# Designing a minibinder against a DUF6974 protein

The target is a DUF6974 domain-containing protein from Alphaproteobacteria.

Target sequence: MDIKAILMTYNTFTFKTEAQMLLFKRIWEDNGTALFDKIKKKGCTRFCLNQIWNVKGTFKMSILFEYESPTSFKQCQNELENFTKNLMKELQAADPVIEASRNIVLQDLRV

Starting binder sequence: SEEFELTEEKREEAEEIIEEIKENEDLSESAIKKAAKFLMNLDFSSLIPFSIEQKVLSNLSDKQFQVVFDEIKKEQ

The predicted pose of the binder on its target:
């Protein structure tokens, strides 16, 4: 299968405490499969939740979404907004500092 | 606070873009460029900018967003 991403989002989350990072991790692990099941039908081709391991003294995670088209990105954002709204209290308790990017995919080589 | 004022400025800019989109069934060149620049320059330090982004995106048709995306690519 030749899956090709056209647009990719990469969001990095920095937390004040390990407990807040672990809360964020739990939120996504508990709910991420259901979210992905909805957005893959709208052209999201990959979801990747990451714990960043090489930044000592910090608590950081990242989330990657890949989309097959700009249309797919646009259509998925409503589900992401619903996800955020439904979990707003928990997400606010984790209180991340966020760095986000929206990326034009220039090369996508897969095995 | 200063963060609230900056966020409110971005929200107001988004409303202006949305009104321009609604005035034209076919996006004007001005509307395309404003939407592209807004999306390229939106700064994400909290959860609020995501909702501002979504508000602009939800007021674009799929075809209109494709045109805006092409403009973003062109500006690179």
């Amino acid at each position: 299968m030749d899956i090709k991403a056209i647009l990719m989002t990469y969001n990095t989350f920095t937390f004040k405490t390990e407990a807040q990072m672990l809360l964020f991790k739990r939120i996504w692990e508990d709910n991420g499969t259901a979210l992905f099941d909805k957005i893959k039908k709208k052209g999201c081709t990959r979801f990747c939740l990451n714990q960043i391991w090489n930044v000592k003294g910090t608590f950081k995670m990242s989330i990657l979404f890949e989309y097959e088209s700009p249309t797919s990105f646009k259509q998925c954002q409503n589900e992401l907004e619903n996800f955020t709204k439904n979990l707003m209290k928990e997400l606010q308790a984790a209180d991340p500092v966020i760095e986000a990017s929206r990326n034009i995919v220039l090369q996508d080589l897969r095995v | 606070s200063e963060e609230f004022e900056l966020t409110e400025e971005k929200r107001e800019e988004a409303e202006e873009i949305i009104e321009e989109i609604k005035e034209n069934e076919d996006l004007s060149e001005s509307a395309i460029k404003k939407a592209a620049k807004f999306l390229m320059n939106l700064d994400f330090s909290s959860l609020i900018p995501f909702s501002i982004e979504q508000k602009v995106l939800s007021n674009l048709s799929d075809k209109q967003f494709q045109v805006v995306f092409d403009e973003i690519k062109k500006e690179q």

All structures and effects described here come from computation, not from experiment.

## Ser45Asn, Phe50Ile and Asp62Thr

Problem: With the starting binder as parent, what do Ser45Asn in a loop, Phe50Ile in helix 3 and Asp62Thr in helix 4 do?

Solution: The modelled interface deteriorates. In the parent, Ser45 only grazes the target, while Phe50 rests on target Asn11, Ile98, Ala100 and Arg102. Binder Asp62 forms a salt bridge with target Lys74 and a hydrogen bond with Gln75. The mutant cannot be placed reliably, so its contacts are unknown, and the parent stays.

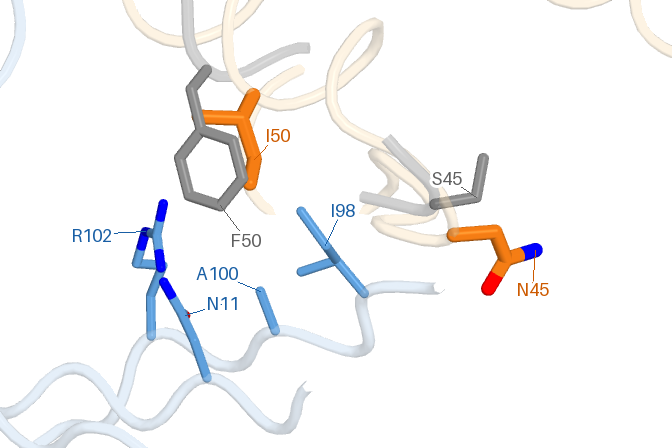
Phe50Ile and Ser45Asn near target Asn11, Ile98, Ala100 and Arg102, with old side chains gray, new ones orange and target residues blue. Dashes in these pictures mark polar contacts in a single prediction; the discussion ignores those that don't recur across predictions.

## Asp62Thr, Phe69Pro and Ile72Leu

Problem: How does helix 4 respond to Asp62Thr, Phe69Pro and Ile72Leu?

Solution: The modelled interface deteriorates, with no dependable binding arrangement. The parent's Phe69 lies against target Ile6, Leu7, Pro70 and Ile104, the last of which binder Ile72 also brushes. Proline removes the aromatic ring and may bend the helix, though losing the charge at 62 could also matter.

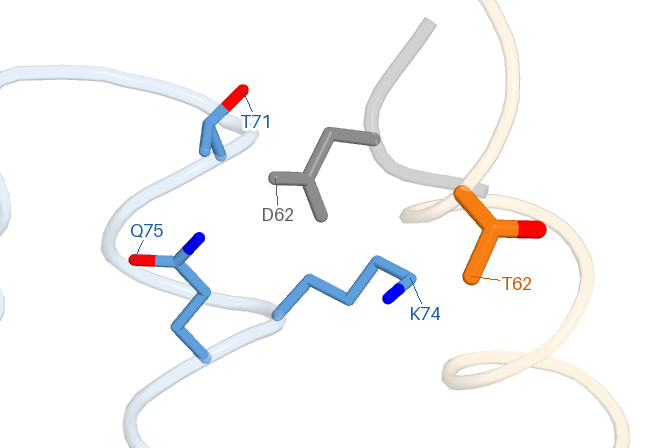
Asp62Thr, overlaid on the parent's pose, beside target Thr71, Lys74 and Gln75.

## Leu47Phe, Gln54Asn and Leu60Pro

Problem: What follows from Leu47Phe and Gln54Asn in helix 3, with Leu60Pro in the next loop?

Solution: This combination makes the modelled interface deteriorate. In the parent, Leu47 touches target Ile98, Gln54 meets target Gln77 and Glu81, and Leu60 makes a backbone hydrogen bond to target Lys74. Asparagine has less reach and proline may distort the loop, but the mutant's uncertain placement leaves the cause open.

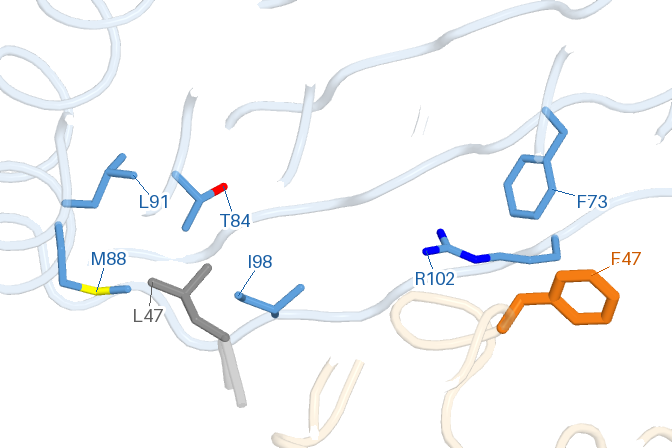
Leu47Phe, overlaid on the parent's pose, with target residues including Met88, Leu91 and Ile98.

## Phe44His, Gln54Lys and Gln66Met

Problem: What happens with Phe44His in a loop, Gln54Lys in helix 3 and Gln66Met in helix 4?

Solution: The modelled interface holds about level, so the parent stays. Binder Lys54 pairs with the oppositely charged target Glu81, His44 adds target Arg102 to its Ala100 contact, and Met66 adds target Thr71 to Pro70. Meanwhile binder Phe50 loses target Ala100 and Arg102, which may offset the gains.

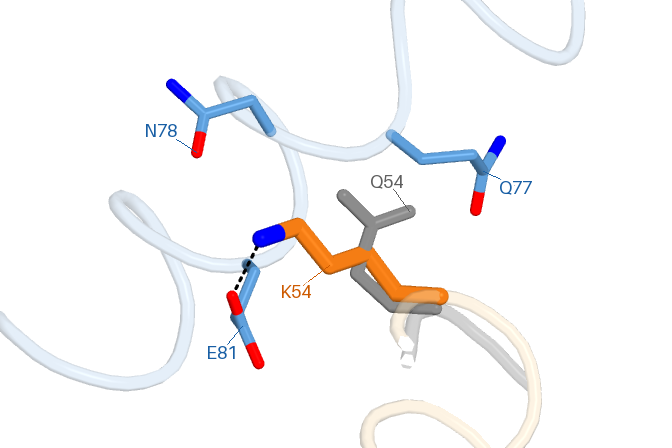
Gln54Lys beside target Gln77, Asn78 and Glu81.

## Leu47Phe, Ser51Leu and Leu60Met

Problem: How do Leu47Phe and Ser51Leu in helix 3 fare alongside the loop change Leu60Met?

Solution: The modelled interface improves greatly, and this mutant becomes the parent. Where Leu47 met only target Ile98, Phe47 also reaches Phe13, Phe24, Met88, Leu91 and Pro96. Binder Ser51 had no lasting contact, whereas Leu51 lies on target Thr84, Lys85 and Met88. Binder Met60 keeps the backbone hydrogen bond to target Lys74. Covering more nonpolar surface probably explains the gain, though no single change can take the credit.

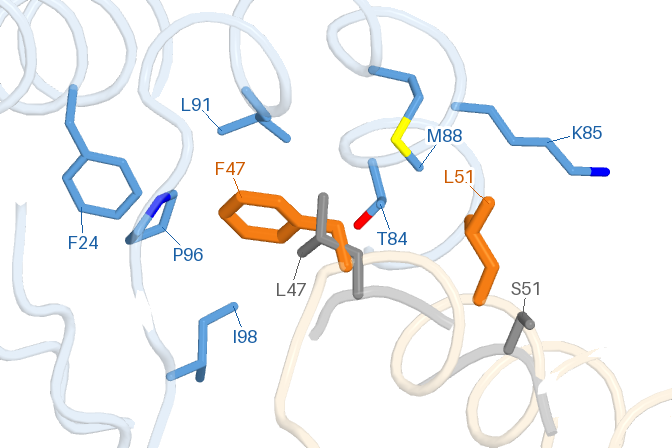
Leu47Phe and Ser51Leu among target Phe24, Thr84, Lys85, Met88, Leu91, Pro96 and Ile98.

## Asp62Phe and Lys73Thr

Problem: What comes of placing Asp62Phe and Lys73Thr in helix 4?

Solution: The modelled interface deteriorates sharply, and no trustworthy complex emerges. Phenylalanine cannot reproduce the polar bonds from binder Asp62 to target Lys74 and Gln75. Threonine is also much shorter than binder Lys73, which leans on target Ile104. Either loss could contribute.

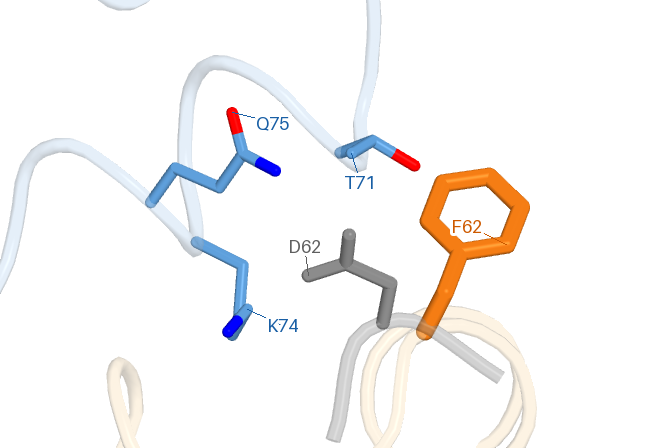
Asp62Phe, overlaid on the parent's pose, near target Thr71, Lys74 and Gln75.

## Phe50Ile, Lys55Asn and Leu57His

Problem: How does helix 3 take Phe50Ile, Lys55Asn and Leu57His?

Solution: A large deterioration of the modelled interface follows. The parent's Phe50 touches target Asn11 and Ile98, its Lys55 meets target Glu81, and its Leu57 sits on target Phe73 and Gln77. Polar histidine may suit that last site poorly, but without a reliable placement this is conjecture.

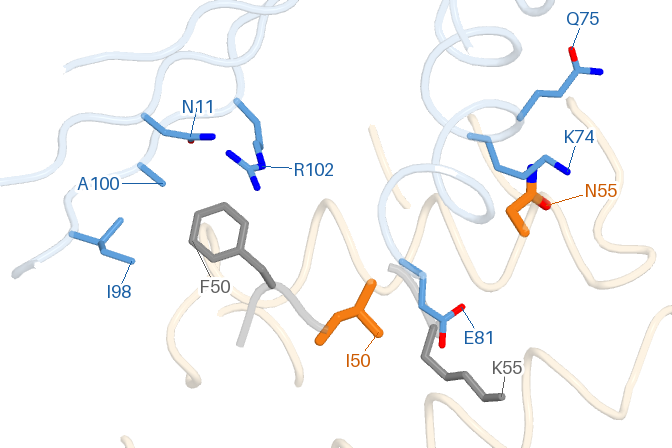
Phe50Ile and Lys55Asn, overlaid on the parent's pose, with target residues including Asn11, Glu81 and Ile98.

## Phe44Ala, Phe47Leu and Ile48Phe

Problem: What is the effect of Phe44Ala in the loop with Phe47Leu and Ile48Phe in helix 3?

Solution: Here the modelled interface deteriorates. Small Ala44 gives up the packing against target Ala100 and Arg102. Binder Leu47 gains target Gln92 but loses Phe13, Phe24 and Ile98, while binder Phe48, like the isoleucine before it, only skims the surface. Binder Phe50 also loses its contacts. Thinner packing overall may outweigh a new backbone hydrogen bond between binder Ser45 and target Ile98.

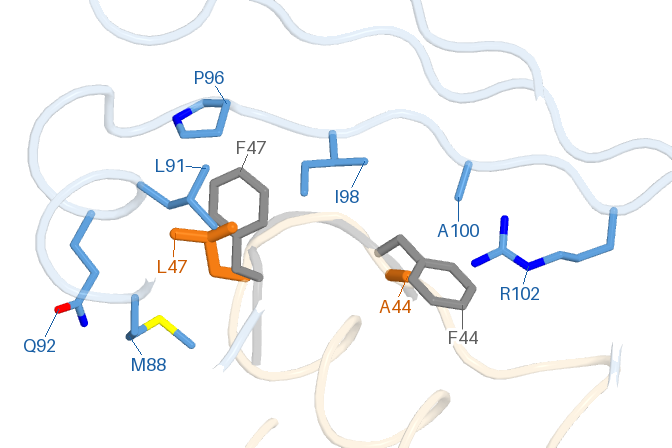
Phe47Leu and Phe44Ala with target residues including Met88, Leu91, Ile98 and Ala100.

## Phe47Tyr, Phe50Tyr and Phe65Ile

Problem: What do Phe47Tyr and Phe50Tyr in helix 3 do together with Phe65Ile in helix 4?

Solution: The modelled interface deteriorates severely, leaving the binder's position uncertain. Tyrosine adds a hydroxyl at both helix 3 sites, which may be costly in the hydrophobic surroundings of position 47. Ile65 removes a ring that lay on target Pro70, Phe73 and Lys74.

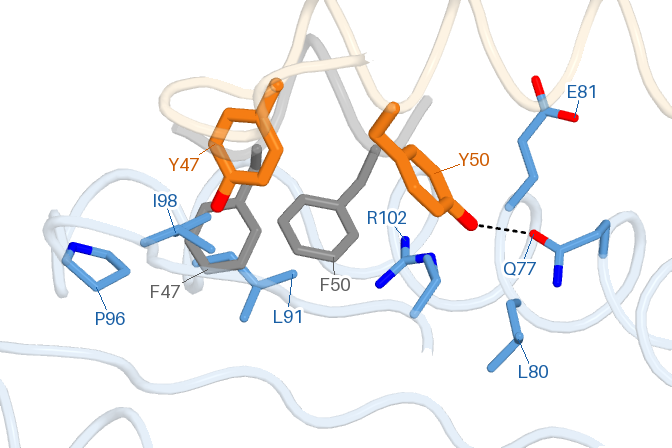
Phe47Tyr and Phe50Tyr with target residues including Leu91, Pro96, Ile98 and Arg102.

## Phe44Leu and Leu57Ile

Problem: Where do Phe44Leu in the loop and Leu57Ile in helix 3 lead?

Solution: The modelled interface improves, and both changes are carried forward. Binder Leu44 keeps target Ala100 but releases Arg102. Binder Ile57, still hydrophobic but differently branched, adds target Lys74 to Phe73 and Gln77. Binder Ser45 gains a backbone hydrogen bond with target Ile98, and binder Phe50 and Leu51 pick up target Ala100 and Glu81, respectively, suggesting a closer overall fit.

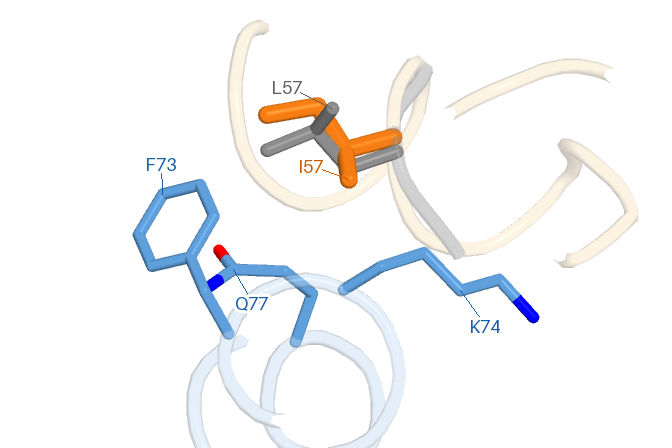
Leu57Ile beside target Phe73, Lys74 and Gln77.

## Ser46Asn and Phe47Pro

Problem: What happens when Ser46Asn and Phe47Pro alter the junction of the loop and helix 3?

Solution: The modelled interface is essentially unchanged, and the parent is retained. Position 46 still only brushes the target. Binder Pro47 keeps target Met88, Leu91 and Pro96 but loses Phe13, Phe24 and Ile98. Proline often suits the start of a helix, yet the contacts do not explain why these losses cost so little.

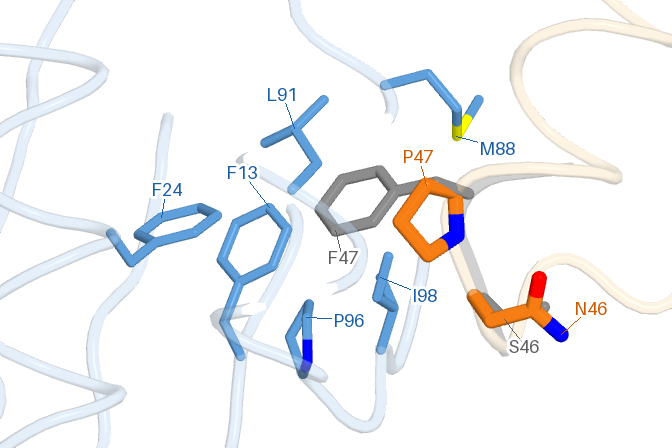
Phe47Pro and Ser46Asn near target Phe13, Phe24, Met88, Leu91, Pro96 and Ile98.

## Ser46Lys, Ile48Ser and Phe50Leu

Problem: How does the loop change Ser46Lys combine with Ile48Ser and Phe50Leu in helix 3?

Solution: Together they improve the modelled interface, giving a new parent. Binder Lys46 forms a salt bridge with target Asp95, and binder Ser48 trades packing against target Met88 for a hydrogen bond to Gln92. Binder Leu50 gives up target Asn11, Ile98 and Ala100 and merely grazes Arg102. The new polar pairings plausibly outweigh the lost packing.

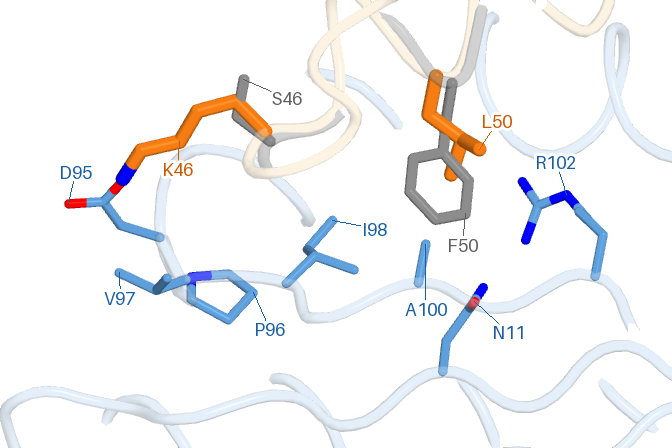
Phe50Leu and Ser46Lys with target residues including Asn11, Asp95, Ile98 and Arg102.

## Ser45Leu, Ser61Pro and Asp62Asn

Problem: What results from the loop changes Ser45Leu and Ser61Pro, plus Asp62Asn in helix 4?

Solution: The modelled interface deteriorates markedly, and the mutant finds no convincing position. Neutral asparagine cannot keep the salt bridge to target Lys74. Proline may reshape the loop where binder Ser61 brushes that lysine, and leucine might disturb the backbone bond from binder position 45 to target Ile98.

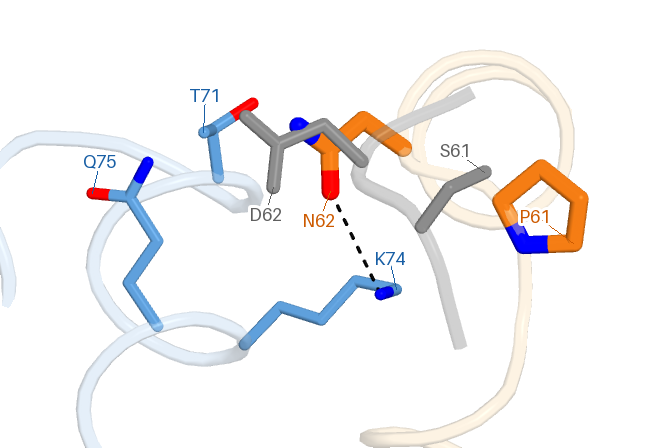
Asp62Asn and Ser61Pro beside target Thr71, Lys74 and Gln75.

## Phe47Tyr, Lys55Arg and Phe65Ile

Problem: How do Phe47Tyr and Lys55Arg in helix 3 fare with Phe65Ile in helix 4?

Solution: The modelled interface deteriorates by a wide margin. Binder Tyr47 loses target Phe13 and Phe24, Arg55 leaves target Glu81, and Ile65 loses target Phe73. Hydrogen bonds to target Gln92 and Thr84 also disappear. Since Pro47 sheds the same two phenylalanines at little cost, the hydroxyl or the other changes are likelier causes than that loss alone.

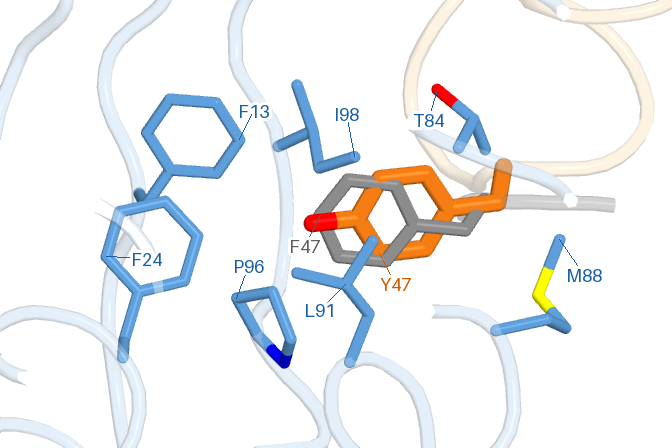
Phe47Tyr among target residues including Phe13, Phe24, Met88 and Leu91.

## Ala31Gln and Asp62Thr

Problem: What do Ala31Gln in helix 2 and Asp62Thr in helix 4 bring?

Solution: The modelled interface deteriorates. Binder position 31 has no stable target contact before or after, which points toward position 62. Short, uncharged threonine loses the salt bridge to target Lys74 and the hydrogen bond to Gln75, and scarcely reaches Thr71.

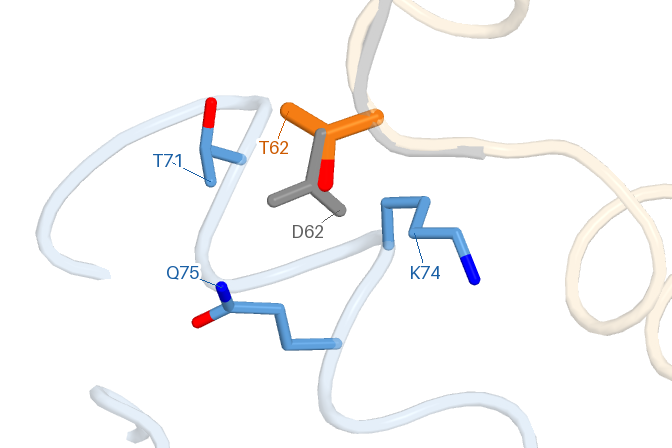
Asp62Thr next to target Thr71, Lys74 and Gln75.

## Ser45Lys and Asp62Thr

Problem: What if Asp62Thr is paired with the loop change Ser45Lys?

Solution: This pairing also makes the modelled interface deteriorate. Binder Lys45 preserves the backbone hydrogen bond with target Ile98. Binder Thr62 rests on target Thr71 but lacks the polar bonds to Lys74 and Gln75, again the likely cost.

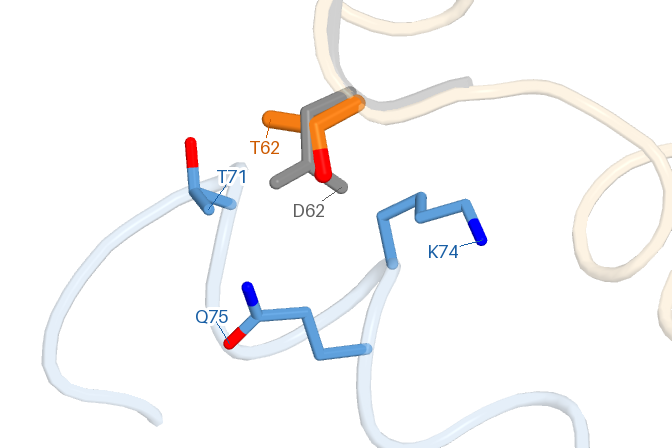
Asp62Thr with target Thr71, Lys74 and Gln75.

## What this target wants from a binder

The best design carries Phe44Leu, Ser46Lys, Leu47Phe, Ile48Ser, Phe50Leu, Ser51Leu, Leu57Ile and Leu60Met. Its modelled interface is greatly improved over the start and is predicted with confidence.

Final binder sequence: SEEFELTEEKREEAEEIIEEIKENEDLSESAIKKAAKFLMNLDLSKFSPLLIEQKVISNMSDKQFQVVFDEIKKEQ

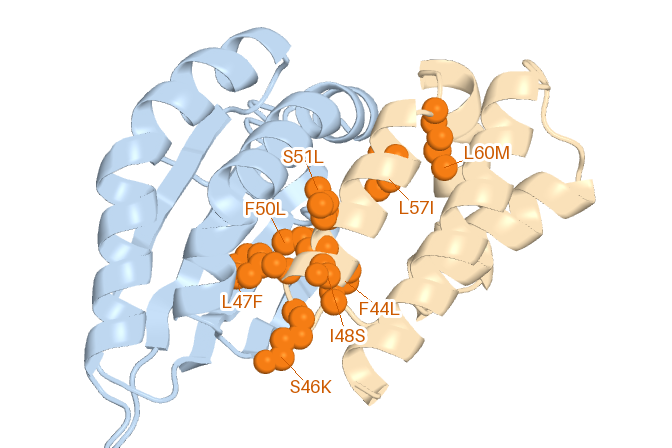
The final complex, with the target pale blue, the binder pale orange and side chains that differ from the start as orange spheres.

The predictions favor nonpolar side chains at binder positions 47 and 51, covering the patch around target Met88. Phe47 and Leu51 arrive together in the largest gain, although proline is tolerated at 47. They also favor hydrophobic cover from binder Ile57 and Phe65 around target Phe73, with binder Phe69 on target Leu7, Pro70 and Ile104. Leucine can serve at binder positions 44 and 50.

Around this packing, the favored design pairs binder Asp62 with target Lys74 and Gln75, Lys46 with target Asp95, Ser48 with target Gln92, and Glu53 with target Arg102. Backbone hydrogen bonds tie binder positions 45 and 60 to target Ile98 and Lys74.

The predictions argue most consistently against removing the negative charge at 62, since every mutant that does so fares worse. They also disfavor Tyr47 combined with Ile65, and mutants carrying His57 or proline at 60, 61 or 69, though none of these changes is tested alone.